The target is flavin reductase from Alteromonas sp. RKMC-009.

Target sequence: MTMSIKQNLRRALGQFPTGVTVMTARKGNELVGVTASSFNTVSLEPPLILWSIDKAAFSADIFINSDYFTVNVLNESQTDISNKFASKGADKFSDVDFENGLGNVPLLNHCIANFQCEVWNVHDGGDHYIIIGEVKKYDYSENLKPLVFSQGQYSSLVPMATLQN

Starting binder sequence: NDEDEEEFAAEVRRMQEALVELAREIYDGEPDEDPFKNFMRRLQKRHPLKRMERRLEELLAEYPGSPSAPDARAALARVRELLAALPQ

Nothing here has been tested at the bench: the structures and all effects on binding are a model's predictions.

What happens when the binder takes H47→Y and K50→N, both on its second helix? Computed binding drops sharply. H47 had hydrogen-bonded to the backbone of the target's I64 and rested against V119, N121 and V122, while K50 only grazed D67. The variant cannot be placed reliably, so the starting design remains the working design. Tyrosine may be too large for the histidine's niche, but this trial cannot separate the two mutations.

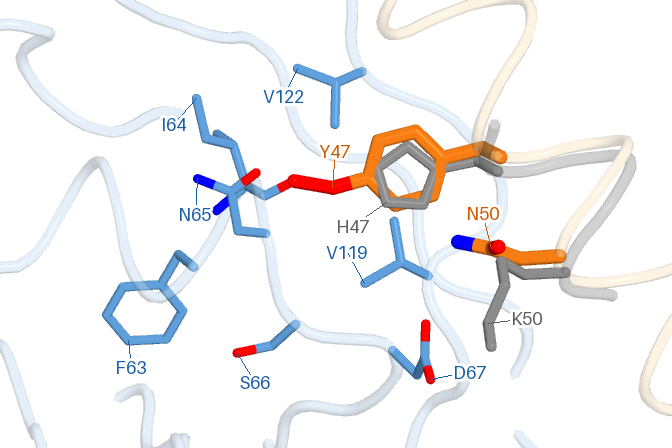
H47→Y and K50→N near the target's I64, D67, V119 and V122, with old side chains in gray, new ones in orange and target residues in blue. Throughout, dashed lines are the polar contacts of just the one model drawn; the description keeps to bonds found in a majority of the models.

What about K50→R alone? Predicted binding is improved. Where lysine barely reached the target's D67, arginine forms a salt bridge with it, probably helped by its longer reach and broad charged tip. R50 joins the working design.

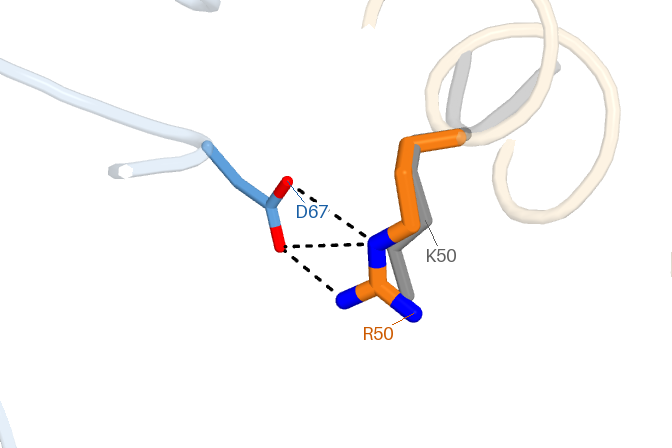
K50→R beside the target's D67.

How does the binder fare with H47→S and R54→Y? The pair is predicted to weaken binding greatly, and is discarded. Serine is probably too short to stand in for H47, and tyrosine lacks the charge behind R54's salt bridges to the target's D67 and E118. Either could matter, and no dependable structure emerges to settle it.

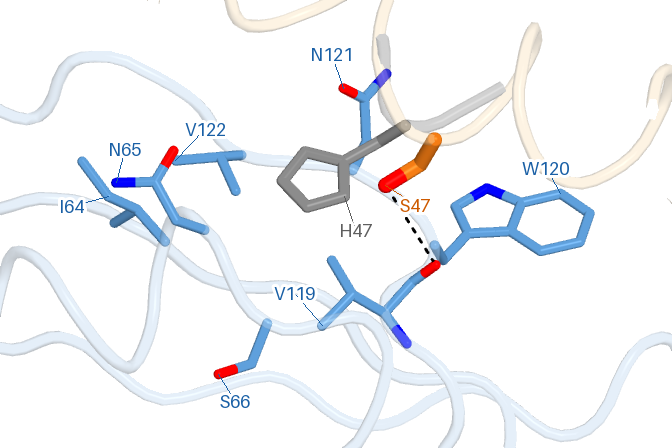
H47→S near the target's I64, V119, N121 and V122.

And if R54→Q is the only mutation? Computed binding falls steeply, and the model loses confidence in where the binder sits. Neutral glutamine can form hydrogen bonds, but apparently cannot make up for arginine's packing and charge pairing with the target's D67 and E118. R54 stays.

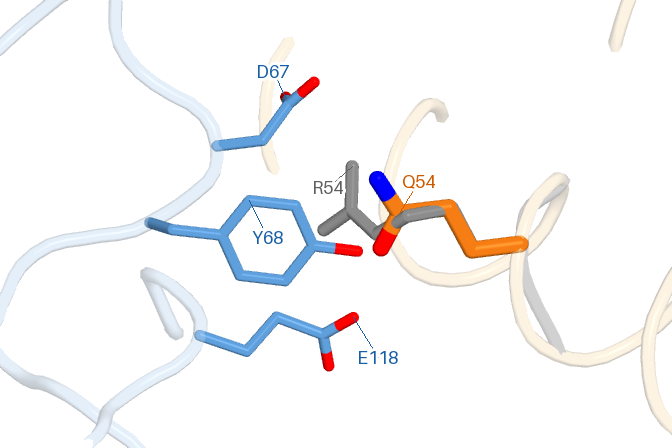
R54→Q, laid onto the earlier design's pose, with the target's D67, Y68 and E118.

What do M40→D and R50→Y do together? Predicted binding is much reduced, with no trustworthy binding position, and neither is kept. M40 lay against the target's V122, H123, D124 and Y129, so aspartate would put a negative charge in a partly greasy patch beside another acid. Tyrosine also gives up R50's salt bridge to D67. Both are plausible causes.

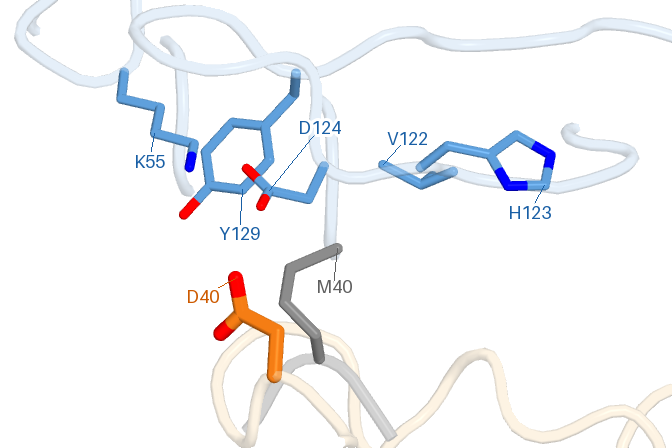
M40→D among the target's K55, V122, H123, D124 and Y129.

Suppose the binder takes D28→N, on its first helix, with R54→H? Computed binding goes up, and both are carried forward. Residue 28 has no lasting contact in either form. H54 trades arginine's salt bridges for packing against the target's D67 and Y68 and hydrogen bonds to Y68 and E118, while the binder's R46 picks up a salt bridge to D67. Histidine's polar ring may offer a fit that glutamine could not, though D28→N could also contribute.

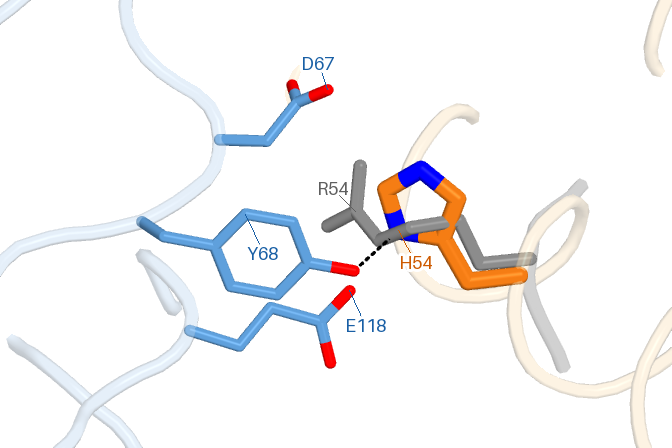
R54→H with the target's D67, Y68 and E118.

What comes of shortening a side chain with Q44→N? This is predicted to weaken binding, so Q44 stays. Asparagine keeps the hydrogen bond to the backbone of the target's V122, but loses glutamine's packing on N121 and its hydrogen bond to H123. The binder's M40 also parts from the target's D124. In this setting, the shorter amide seems to reach too little.

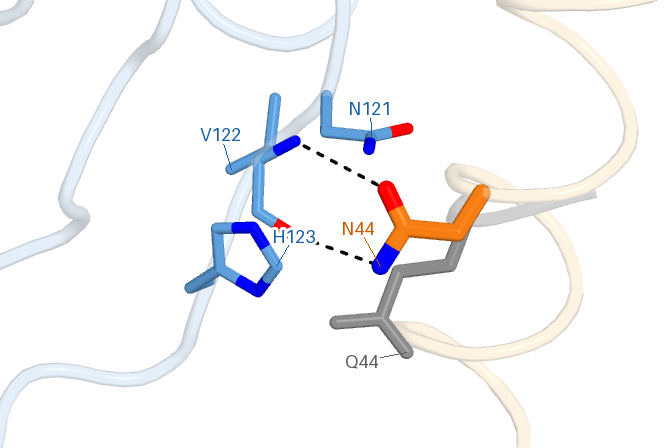
Q44→N beside the target's N121, V122 and H123.

What if Q44→N comes with P48→L? Predicted binding is improved, and the pair enters the working design. N44 now packs against and hydrogen-bonds to the target's N121 while holding the V122 backbone, although the binder's M40 again leaves D124. P48 had only brushed the target's W120 and N121, and L48 makes no lasting contact. Since Q44→N alone was a setback, the leucine makes the difference, perhaps because removing a proline lets the helix settle and aim N44 better.

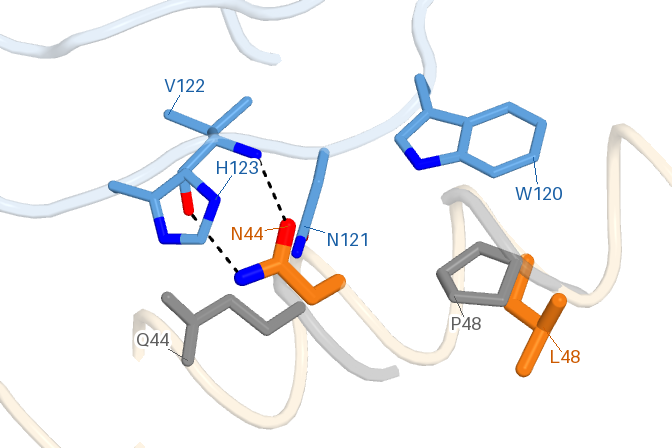
Q44→N and P48→L near the target's W120, N121, V122 and H123.

How does the binder respond to S68→A in its third helix and P87→A near its C-terminus? Predicted binding is essentially unchanged. Neither position holds on to the target before or after, and the working design stays as it is.

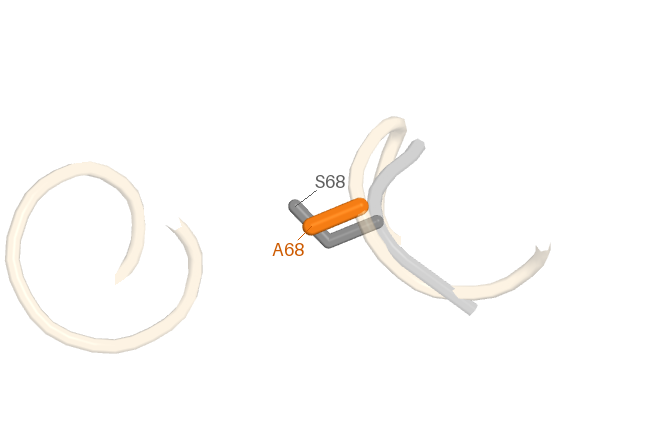
S68→A, with no target residue close enough to draw.

What about N1→S at the binder's N-terminus and R24→A in its first helix? Computed binding holds about level. Both lie outside the interface, so even the lost charge has little effect. Neither is adopted.

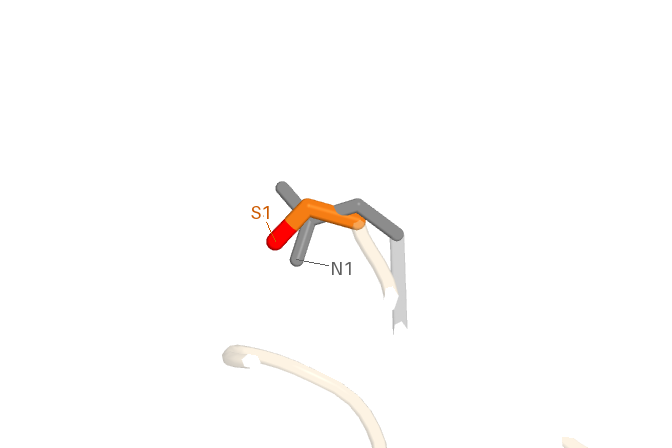
N1→S, with no target residue in range.

And N1→S paired with S66→A, in a binder loop? Again, predicted binding hardly moves. Old and new side chains alike make no steady contact with the target, and the pair is left behind.

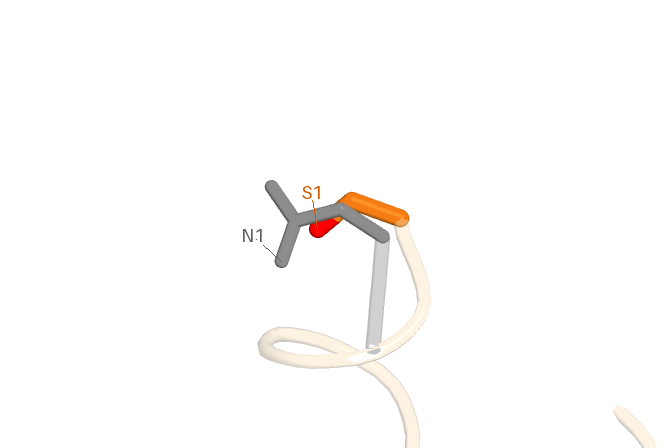
N1→S, without any nearby target residue to show.

What does reversing a charge with R51→E do? It is predicted to weaken binding severely and is rejected. R51 had lain against the target's E118 and W120 and hydrogen-bonded to the W120 backbone. Glutamate cannot donate that bond and would probably be repelled by E118, though the modelled complex is too uncertain to confirm this.

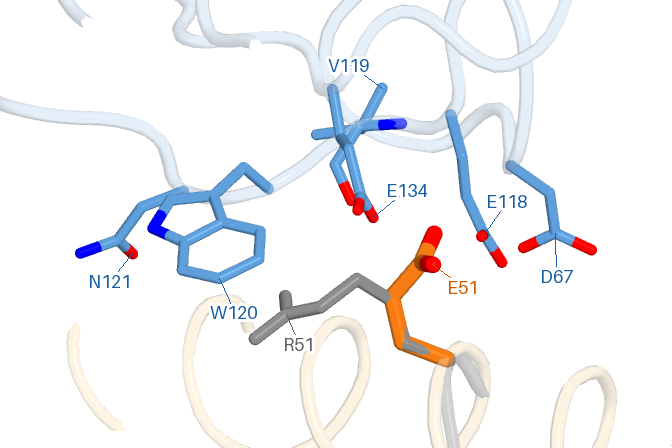
R51→E, overlaid on the earlier design's pose, near the target's E118, W120 and E134.

What of M52→I, one residue along? Computed binding stays about the same, and M52 is retained. Although it belongs to the binding helix, neither side chain engages the target; neighbours in a helix point in quite different directions.

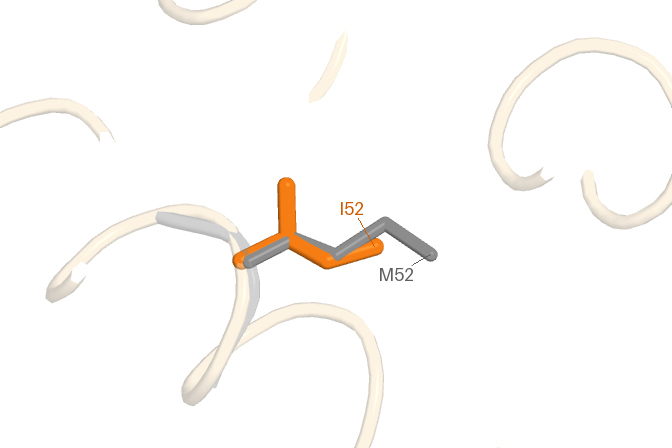
M52→I, with no target residue near enough to appear.

What happens if N44→Q and H54→R restore the original residues? Predicted binding is reduced, so N44 and H54 stay. Q44 lacks the hydrogen bond to the target's N121, and R54 regains its salt bridges to D67 and E118 but lets go of Y68. The binder's M40 recovers its contact with D124, but its R51 stops packing on E118 and its E58 comes close to that like charge. More salt bridges need not mean a better interface, though the loss cannot be assigned to either mutation.

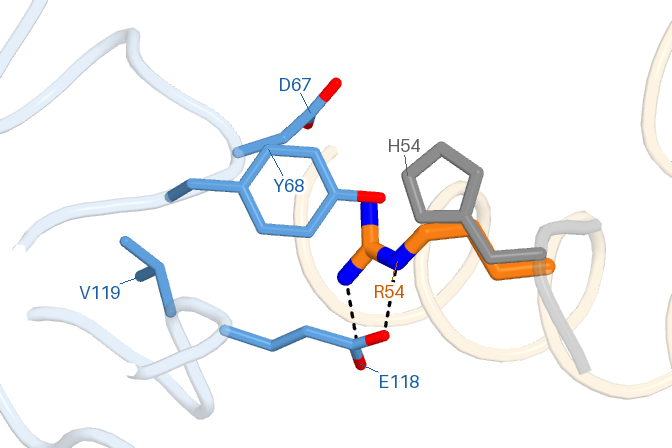
H54→R with the target's D67, Y68, E118 and V119.

How do the conservative mutations F39→Y and R51→K fare? Computed binding goes down, and both are dropped. Y39 rests on the target's I64 as phenylalanine did. K51 keeps its packing and forms salt bridges with E118 and E134, but loses the hydrogen bond to the W120 backbone. The binder's H54 gains a hydrogen bond to D67, while its N44 detaches from N121. The backbone bond may be worth more than the new charge pairs, although tyrosine's part is untested.

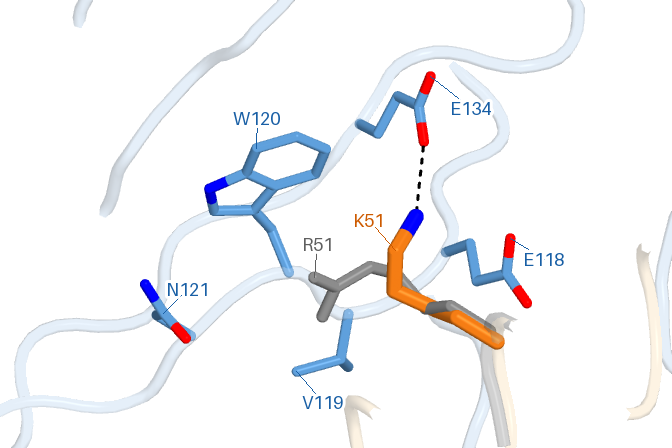
R51→K near the target's E118, W120 and E134.

What follows from the smaller side chains of F36→L and L43→A? Predicted binding is greatly reduced, and the pair is set aside. F36 had packed on the target's D124 and Y129, whereas leucine only skims K55 and D124. Alanine loses L43's hold on I64, N65 and V122, and the binder's N44 loses its hydrogen bond to N121. The lost hydrophobic packing is the likely cause.

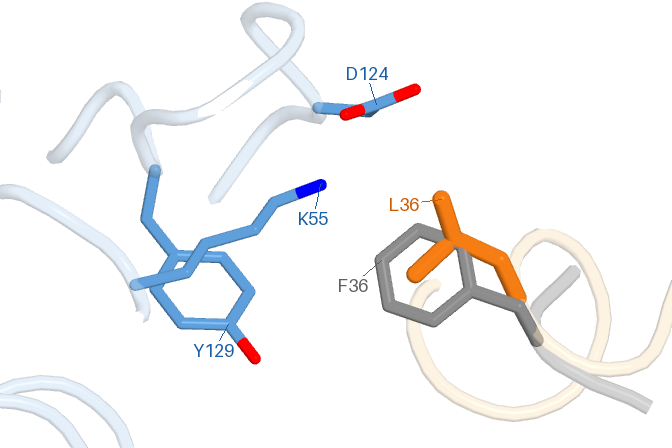
F36→L near the target's K55, D124 and Y129.

What about H47→N together with H54→R? Computed binding falls a long way, and both histidines stay. N47 loses the hydrogen bond to the target's I64 backbone and makes only glancing contact with V119, W120 and V122. R54 again swaps Y68 for salt bridges, and the binder's R51 slips off E118. The earlier trial containing H54→R cost less, which points to position 47 without isolating it.

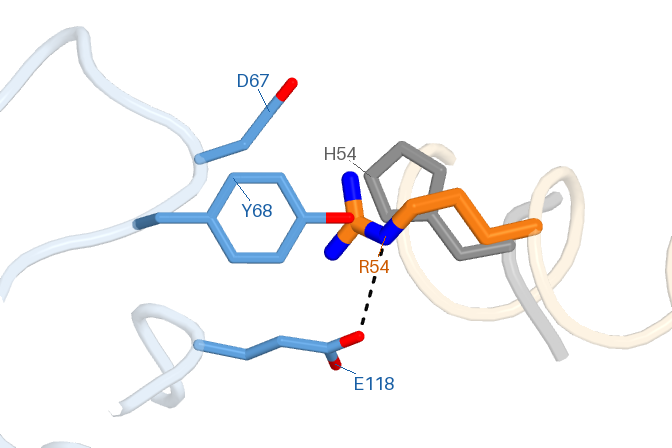
H54→R beside the target's D67, Y68 and E118.

And what does the larger side chain of L43→F bring? It is predicted to weaken binding drastically, leaving no convincing arrangement of the complex. Leucine nestled among the target's I64, N65 and V122, and a rigid aromatic ring probably does not fit there. L43 stays.

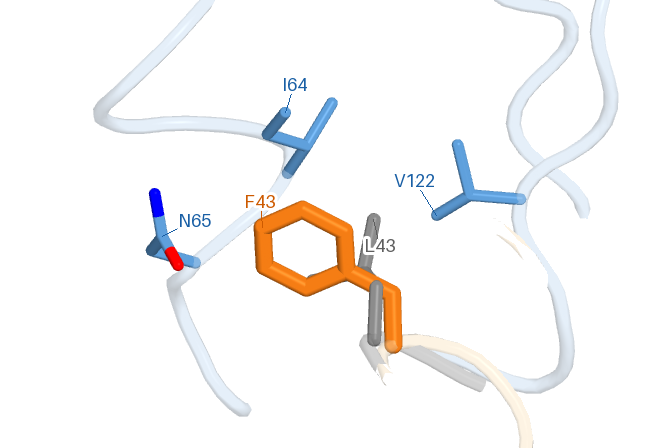
L43→F among the target's I64, N65 and V122.

The best design overall carries D28→N, Q44→N, P48→L, K50→R and R54→H. Its predicted binding is far better than the starting design's, and its interface is modelled with confidence.

Final binder sequence: NDEDEEEFAAEVRRMQEALVELAREIYNGEPDEDPFKNFMRRLNKRHLLRRMEHRLEELLAEYPGSPSAPDARAALARVRELLAALPQ

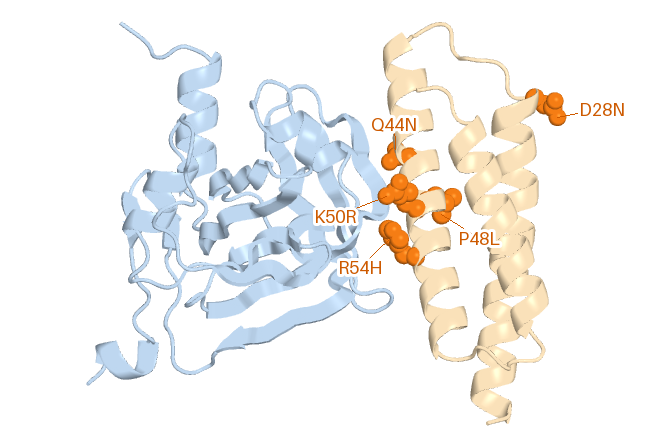
The whole final complex, with the target in pale blue, the binder in pale orange and side chains that differ from the start as orange spheres.

For this target, the predictions favor a single helix carrying the interface, hydrophobic at one end and polar at the other. The binder's F36 and M40 cover the target's Y129, F39 rests on I64, and position 43 suits a leucine between I64 and V122. In the middle, N44 bonds to the target's N121 and the V122 backbone, but is favored only with leucine replacing proline at 48. R46 bonds to the target's N65, and H47 to the I64 backbone. At the polar end, the favored residues are arginine at 50 for the target's D67, arginine at 51 for the W120 backbone, and histidine at 54 for Y68 and E118.

The predictions argue against phenylalanine at 43, glutamate at 51 and glutamine at 54. On the evidence of paired mutations only, they also discourage replacing H47, shrinking F36 and L43, and putting an acid at 40 or lysine at 51. The mutations tried at binder positions 1, 24, 52, 66, 68 and 87, all outside the interface, make little predicted difference.